A tryptophan on a helix, surrounded by acidic residues and with a phenylalanine one turn away, marks the site on this target, a bacterial nucleotidyltransferase domain-containing protein. The binder is a nanobody (VHH), numbered sequentially along its chain. All structures and binding outcomes here are computational estimates, and none has been measured.

Target sequence: MAKKAGQARMAGISAADRQIARELRRRLAQGVKIEDFRVFGSRVRGEATPESDLDVYLVVTELTPALRRWIDEVAWEVGFDGDLVISTLVTTRRGLEKGPFGAQPVVQTIEREGIPL

Starting nanobody: QVQLVESGGGLVQAGGSLRLSCAASGRTSSLFVMGWFRQAPGKEREIVGAIMWISGRTYYADSVRGRVTISRDYAQNTVYLQMNSLKPEDTAVYYCAAVDRERYTASGSRRSFDYWGQGTQVTVSS

Predicted structure:
């Protein structure tokens, strides 16, 4: 039987990883308006090693090439301070609704398994 | 491939100043963080500081805080390390290093810099 189907997204992240992810969200909120912020990937699935990335899904209201680079710099800073690599998958509401981004299987997986923070 | 070349090292008296340069060449379009490290004889390599390209935020190690400034020239893909009030303990080989955005975002580079220069010697005499 599926023994945590409704809770799989919440069971896979350590308190330390959650704290790092919340710090990232806090810093990013200073420069972009965040519409959805989730952790996903191997750390959520229970497949991670200590060296695995912390995978973050981010939907923002507005995204330019300069903002995309700034997001990467903030993620690098937070990851450097937290002794891990943070990888970001970033889009807008429009990108989800109109472009090929929203059709990707990884987005469906994130919506099912990602841990909102 | 990216190459980093340091220059500006040399012999300087204690209390003096020195400016190091690091020029990046090759496939530089994905570089987004550059940093300076140093290694004294018999010691572990240590960070001196780093600069984030877009935000402009700098980080400095406590041992050099207040005595160094990192700056950049976007047009020439060059980072500088201005060092003032130099002390004999600043004697080391100084290395430029860079983080590649594509390696960082694509494969999960760990907590390391992707490219390194060959180093330039700084010697501070008493």

At the start, binder Phe32 and Val33 (CDR1), Met52 (CDR2), and Tyr104 and Phe113 (CDR3) gather around target Trp76, while framework Ile47 meets target Phe80. Binder Arg57, Arg101 and Arg111 form salt bridges with target Glu77, Asp72 and Asp83, respectively. Each step is made from, and compared with, the best design so far.

Step 1 changes Leu31 to Ile, at a CDR1 position with no steady target contact. Predicted affinity is essentially unchanged, and leucine stays. Isoleucine also fails to engage the target, which probably explains why the swap matters so little.

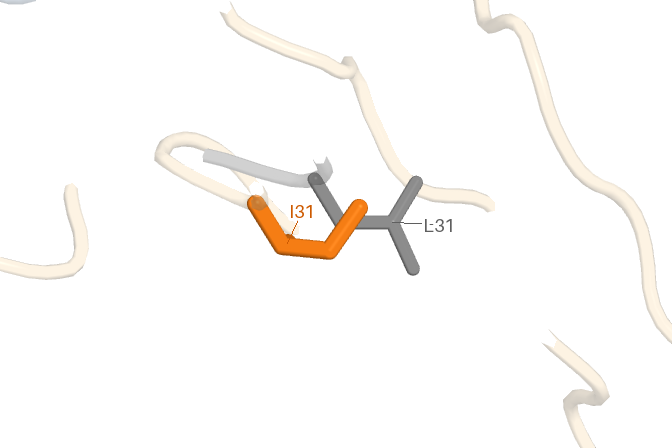
Leu31 to Ile, with the old side chain gray and the new one orange; target residues, blue in close-ups, are too distant to appear here. Each close-up shows one of several predicted models, with close polar atoms joined by dashes; the text goes by what most predictions agree on, which may be fewer bonds.

Step 2 changes Arg101 to Tyr in CDR3, replacing the salt bridge to target Asp72. The variant is predicted to bind more tightly and becomes the best design so far. Tyr101 hydrogen-bonds to target Asp72 and lies against both it and Arg69, while binder Leu31 gains a backbone hydrogen bond to that arginine. A neutral, polar ring may suit this patch of mixed charge better than a cation does.

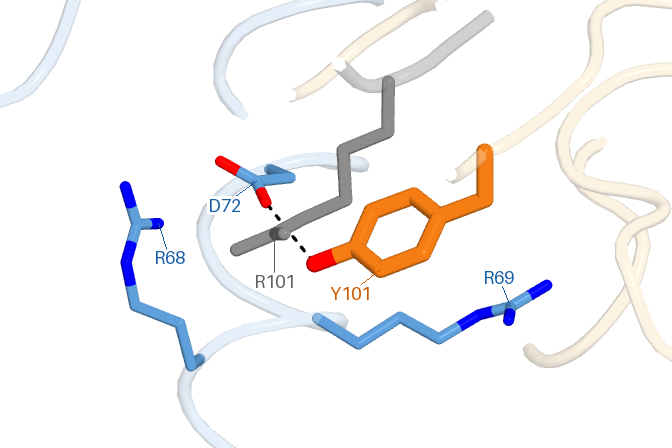
Arg101 to Tyr, beside target Arg68, Arg69 and Asp72.

Step 3 changes Phe32 to Ala in CDR1, where the ring rests on target Asp72, Glu73 and Trp76. Predicted affinity is far lower, so phenylalanine is retained. The variant cannot be placed reliably on the target. A methyl group presumably leaves bare much of the helix surface that the ring covers.

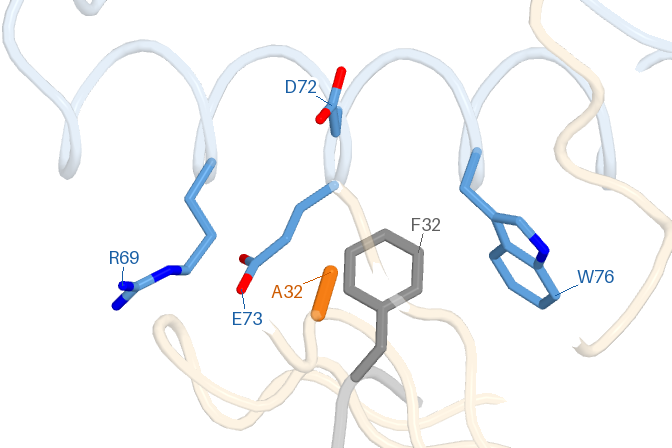
Phe32 to Ala, with target Arg69, Asp72, Glu73 and Trp76.

Step 4 combines Phe32 to Pro, Val33 to Ser and Arg111 to Ser. Both original CDR1 residues touch target Trp76, and Arg111 in CDR3 pairs with target Asp83. The combination is expected to reduce affinity greatly and is discarded. No dependable binding arrangement emerges. Lost nonpolar contact, a lost salt bridge and proline's constraint on the backbone could all contribute.

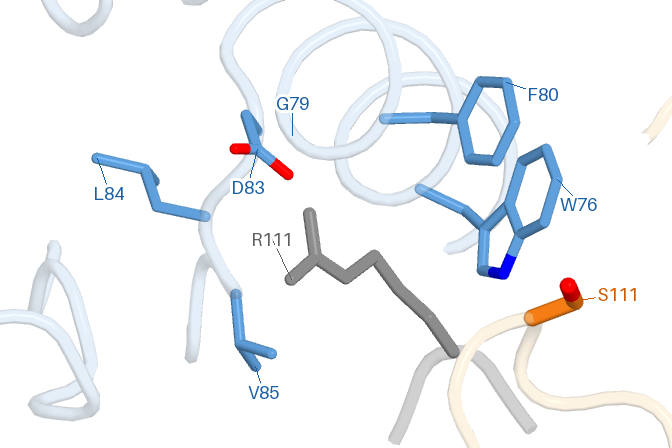
Arg111 to Ser, overlaid on the earlier pose near target Trp76, Phe80, Asp83 and Val85.

Step 5 changes Phe32 to His, again with Val33 to Ser and Arg111 to Ser, so the same contacts are involved. This variant is predicted to bind far more weakly and is also dropped, its placement uncertain. A smaller, more polar ring at position 32 apparently cannot sustain the interface alongside the two serines, although the individual effects cannot be separated.

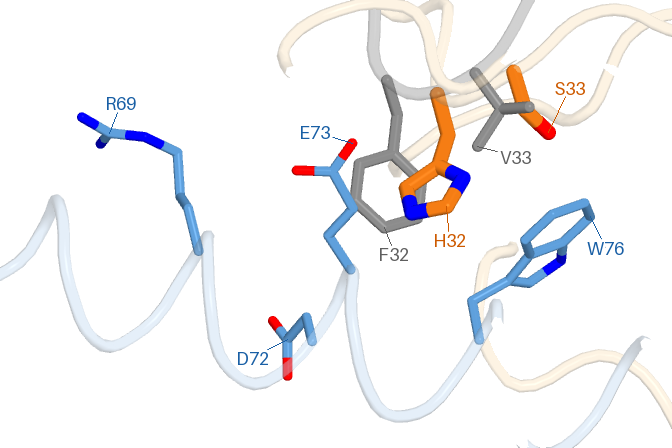
Phe32 to His and Val33 to Ser, with target Arg69, Asp72, Glu73 and Trp76.

Step 6 brings together Met52 to Phe in CDR2 with Ala106 to Ser and Ser107 to Gly in CDR3. Met52 contacts target Glu73, Trp76 and Glu77, whereas the other two have no consistent partner. Predicted affinity is higher, and all three changes are carried forward. Phe52 lies against target Trp76, Glu77 and Phe80, and binder Arg111 gains a hydrogen bond to the backbone of target Asp83. Ser106 and Gly107 make no steady contact. Aromatic packing, a more pliable CDR3 or both may account for the gain.

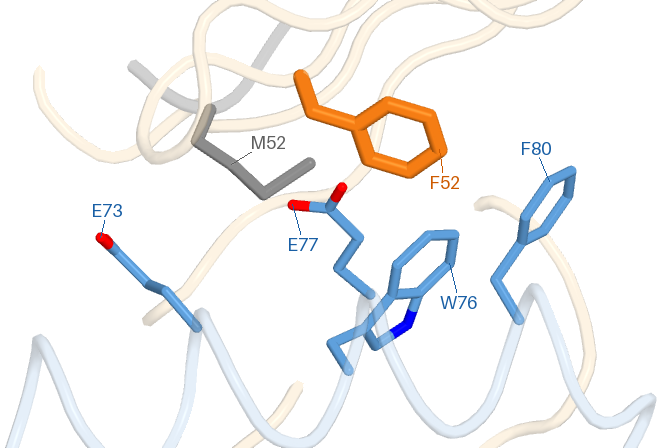
Met52 to Phe, among target Glu73, Trp76, Glu77 and Phe80.

Step 7 changes Phe52 to Tyr and Ser55 to Met in CDR2, and Val99 to Asn in CDR3. Beforehand, Phe52 has the contacts just described, Ser55 hydrogen-bonds to target Glu77, and Val99 touches target Trp76. Predicted affinity is much lower, and the set is rejected. With no trustworthy model of the complex, the cause is open, though crowding by the added hydroxyl and loss of the serine's hydrogen bond are candidates.

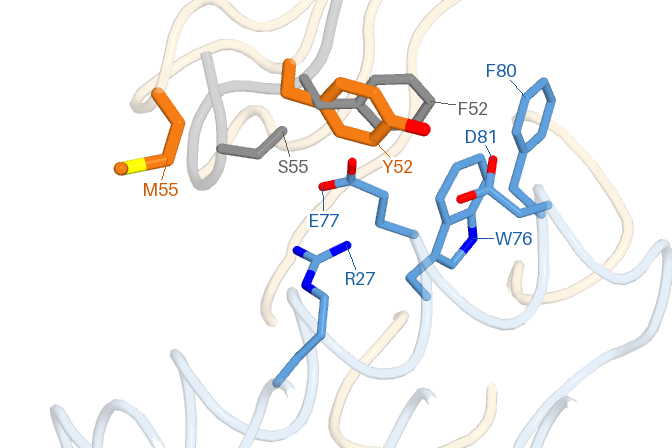
Phe52 to Tyr and Ser55 to Met, overlaid on the earlier pose with target Arg27, Trp76, Glu77, Phe80 and Asp81.

Step 8 changes Thr105 to Gly, at a CDR3 position that only grazes target Asp72. This is expected to reduce affinity, and threonine stays. Gly105 makes a backbone hydrogen bond to target Trp76, and the nanobody shifts, bringing its Ala50 and Arg110 against target Phe80. However, binder Tyr104 leaves target Asp72, Phe113 leaves target Trp76, and Arg111 loses its hydrogen bond to the target backbone. The new contacts seem not to repay these losses.

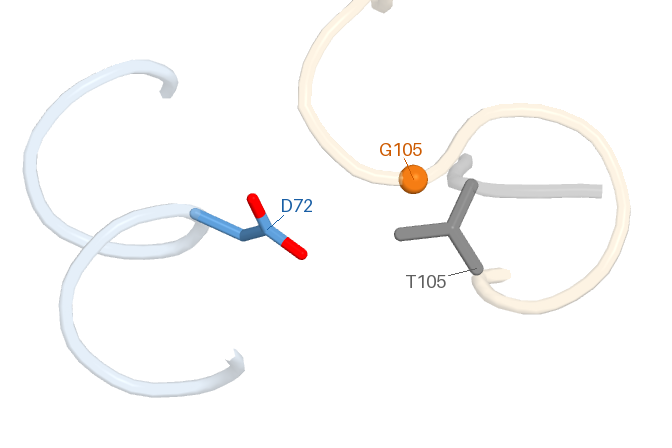
Thr105 to Gly, near target Asp72.

Step 9 changes Arg110 to Glu in CDR3, where the arginine lightly brushes target Trp76 and Val85. The variant is predicted to bind much more weakly and is set aside. Glu110 finds no stable partner, and binder Arg111 loses its hydrogen bond to the backbone of target Asp83. A negative charge here may be repelled by target acids such as Asp53 and Asp83.

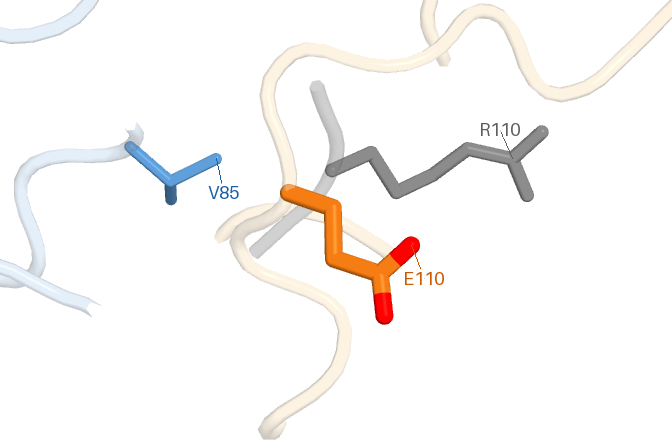
Arg110 to Glu, near target Val85.

Step 10 changes Leu31 to Glu in CDR1, where the leucine now just reaches target Arg69. Predicted affinity is lower, so the change is not kept. Glu31 does form a salt bridge with that arginine, but the nanobody moves. Binder Arg57 and Tyr59 gain contacts, while Phe32 comes off target Glu73 and Trp76 and Phe52 comes off target Glu77. A peripheral ion pair appears to be a poor trade for central packing.

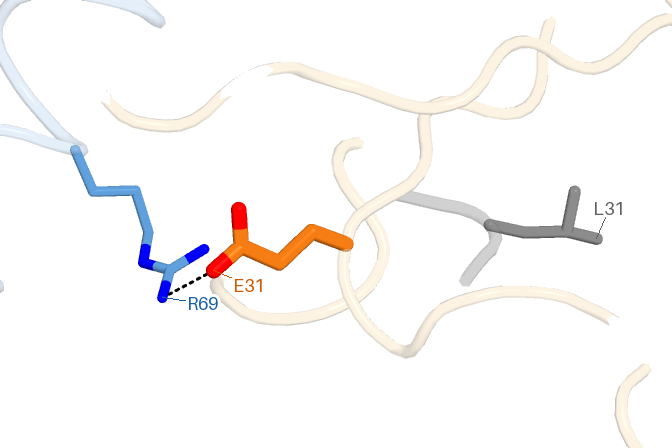
Leu31 to Glu beside target Arg69, with the earlier binder overlaid on the new pose.

Step 11 changes Val99 to Glu, at a CDR3 position that sits against target Trp76. The change is expected to enhance affinity and joins the best design so far. Glu99 hydrogen-bonds to that tryptophan, binder Ala50 and Tyr59 close in on it, and binder Arg57 meets target Trp70. The indole NH is a hydrogen-bond donor, which may explain why a carboxylate suits this spot on an otherwise acidic surface.

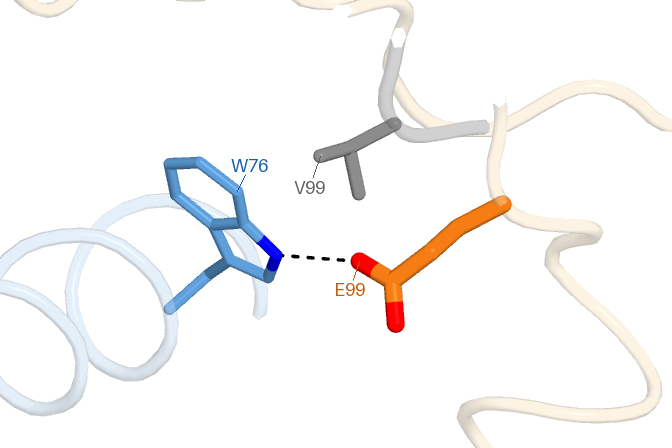
Val99 to Glu, beside target Trp76.

Step 12 changes Arg110 to Lys. By now the arginine forms a salt bridge with target Asp53 and rests on target Val85. Predicted affinity is about the same, and arginine remains. Lys110 holds neither contact, suggesting that they contribute little overall.

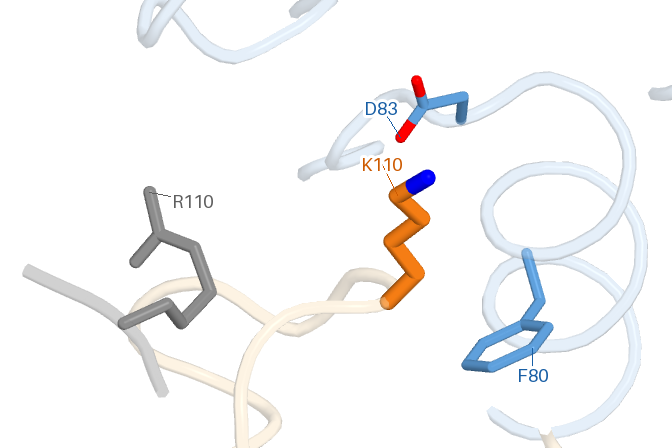
Arg110 to Lys near target Phe80 and Asp83, with the earlier binder overlaid on the new pose.

Step 13 changes Arg110 to Val, starting from the same contacts with target Asp53 and Val85. The nanobody is predicted to bind more tightly, and valine is adopted. Val110 itself only skims target Phe80, but binder Ser106 now hydrogen-bonds to target Asp53 and touches target Ser87, while binder Tyr104 leaves target Trp76. The benefit is probably indirect, with a compact, neutral side chain letting CDR3 settle differently.

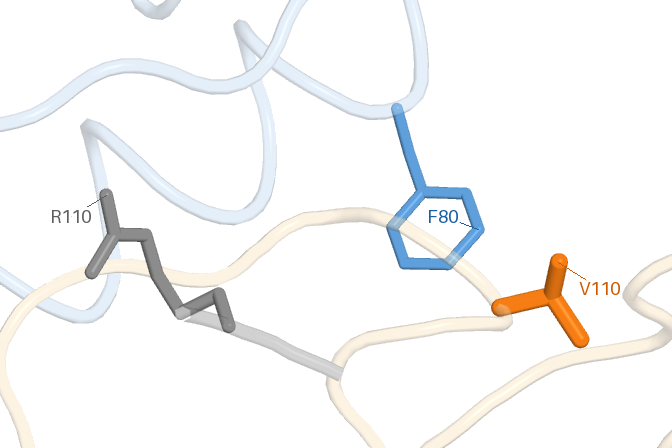
Arg110 to Val near target Phe80, with the earlier binder overlaid on the new pose.

Step 14 changes Ala50 to Gln in CDR2, where the alanine abuts target Trp76. Predicted affinity is far lower, and alanine is kept. The complex can no longer be modelled with confidence. There is probably too little room beside the tryptophan for a longer, polar side chain.

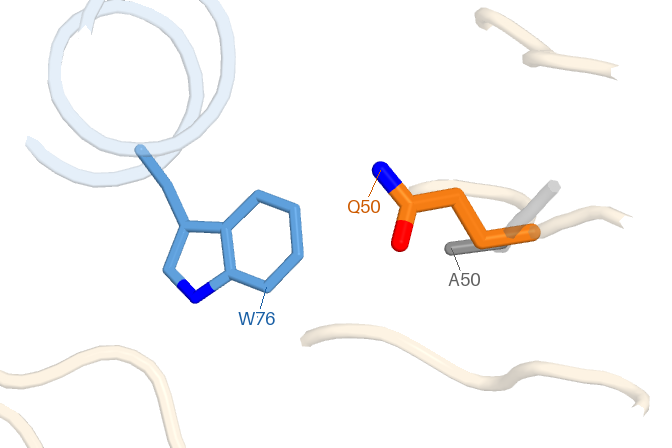
Ala50 to Gln, beside target Trp76.

Step 15 changes Ser109 to Ala, at a CDR3 position in marginal contact with target Phe80 and Val85. This is expected to reduce affinity sharply, so serine stays. In a shifted pose, Ala109 grazes target Asp53 and Val85, and binder Arg111 gains contact with the latter. Framework Phe37 loses target Phe80, and binder Ser106 loses target Asp53 and Ser87. The serine's own contacts do not explain so large an effect; its hydroxyl may help shape the loop.

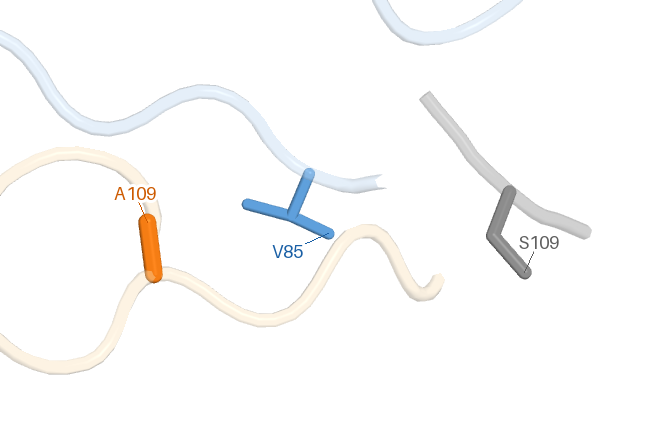
Ser109 to Ala near target Val85, with the earlier binder overlaid on the new pose.

Step 16 changes Gly107 to Ser, restoring the starting residue where CDR3 passes lightly over target Trp76, Val85 and Ile86. The variant is predicted to bind far more weakly, and glycine is retained. Ser107 has no lasting contact, binder Ser106 again loses target Asp53 and Ser87, and framework Ile47 leaves target Trp76. Glycine therefore matters in the present design, perhaps by allowing a turn or close approach that serine hinders.

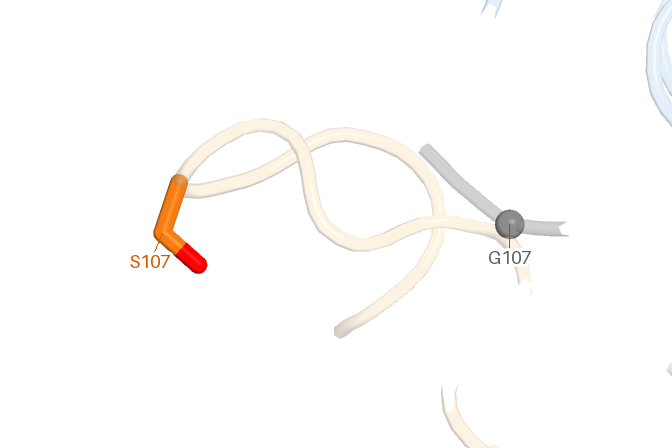
Gly107 to Ser, with no target residue near enough to be drawn.

Step 17 changes Tyr101 to Arg, restoring the starting residue where the ring lies on target Arg69 and Asp72 and hydrogen-bonds to the latter. Predicted affinity is much lower, and tyrosine stays. Arg101 recovers its salt bridge to target Asp72, but binder Tyr104 loses that aspartate and Ser106 loses target Asp53 and Ser87. This agrees with step 2 and suggests that the tyrosine also helps position the rest of CDR3.

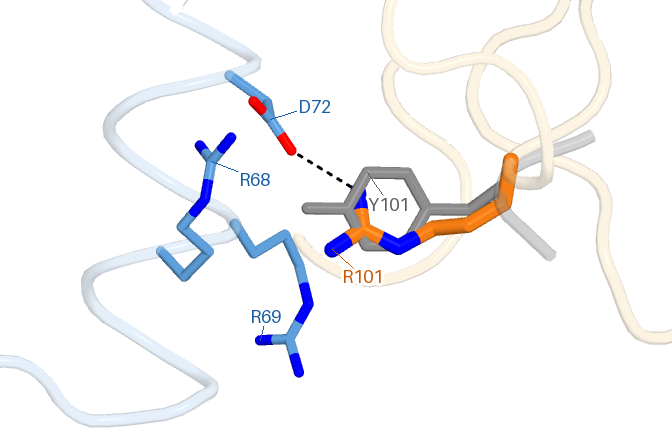
Tyr101 to Arg, beside target Arg68, Arg69 and Asp72.

The best design overall is the one from step 13, carrying Met52 to Phe, Val99 to Glu, Arg101 to Tyr, Ala106 to Ser, Ser107 to Gly and Arg110 to Val. Its predicted affinity is far higher than that of the starting nanobody, and its interface is modelled with confidence.

Final nanobody: QVQLVESGGGLVQAGGSLRLSCAASGRTSSLFVMGWFRQAPGKEREIVGAIFWISGRTYYADSVRGRVTISRDYAQNTVYLQMNSLKPEDTAVYYCAAEDYERYTSGGSVRSFDYWGQGTQVTVSS

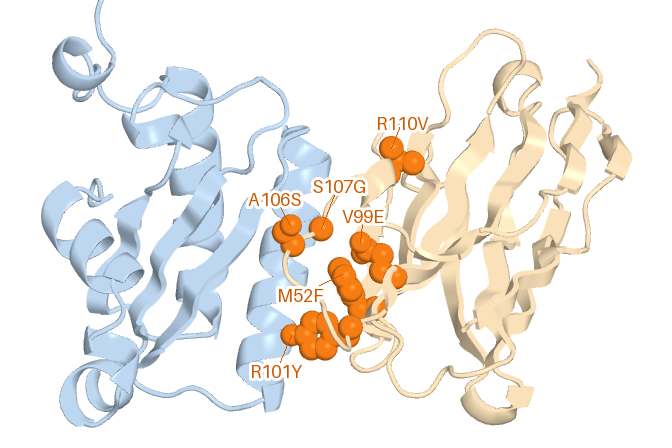
The final complex, with the target pale blue, the binder pale orange and the side chains that differ from the start as orange spheres.

The predictions favor a binder that encloses target Trp76 and Phe80 with aromatic and other nonpolar side chains. Binder Phe32, Val33, Ala50 and Phe52 meet the tryptophan, Phe37 meets the phenylalanine, and Ile47, Tyr59 and Phe113 span both. Single changes support a large ring at position 32, a small residue at 50 and a hydrogen-bond acceptor at 99, whereas Phe52 is supported only as part of a group. Around this core, the favored design answers target Arg69 and Asp72 with Tyr101, target Glu73 with Ser55 and Arg57, target Glu77 with Arg57, and target Asp53 with Ser106. CDR3 also fares best with Thr105, Gly107, Ser109 and a compact, neutral residue at 110, probably for reasons of loop shape.

The predictions disfavor trimming binder position 32, enlarging 50, placing an acid at 110 or disturbing the glycine and serine at 107 and 109. They also caution against pursuing salt bridges simply because the site is charged: at binder positions 31, 101 and 110, a neutral residue is predicted to give tighter binding than one that forms an ion pair.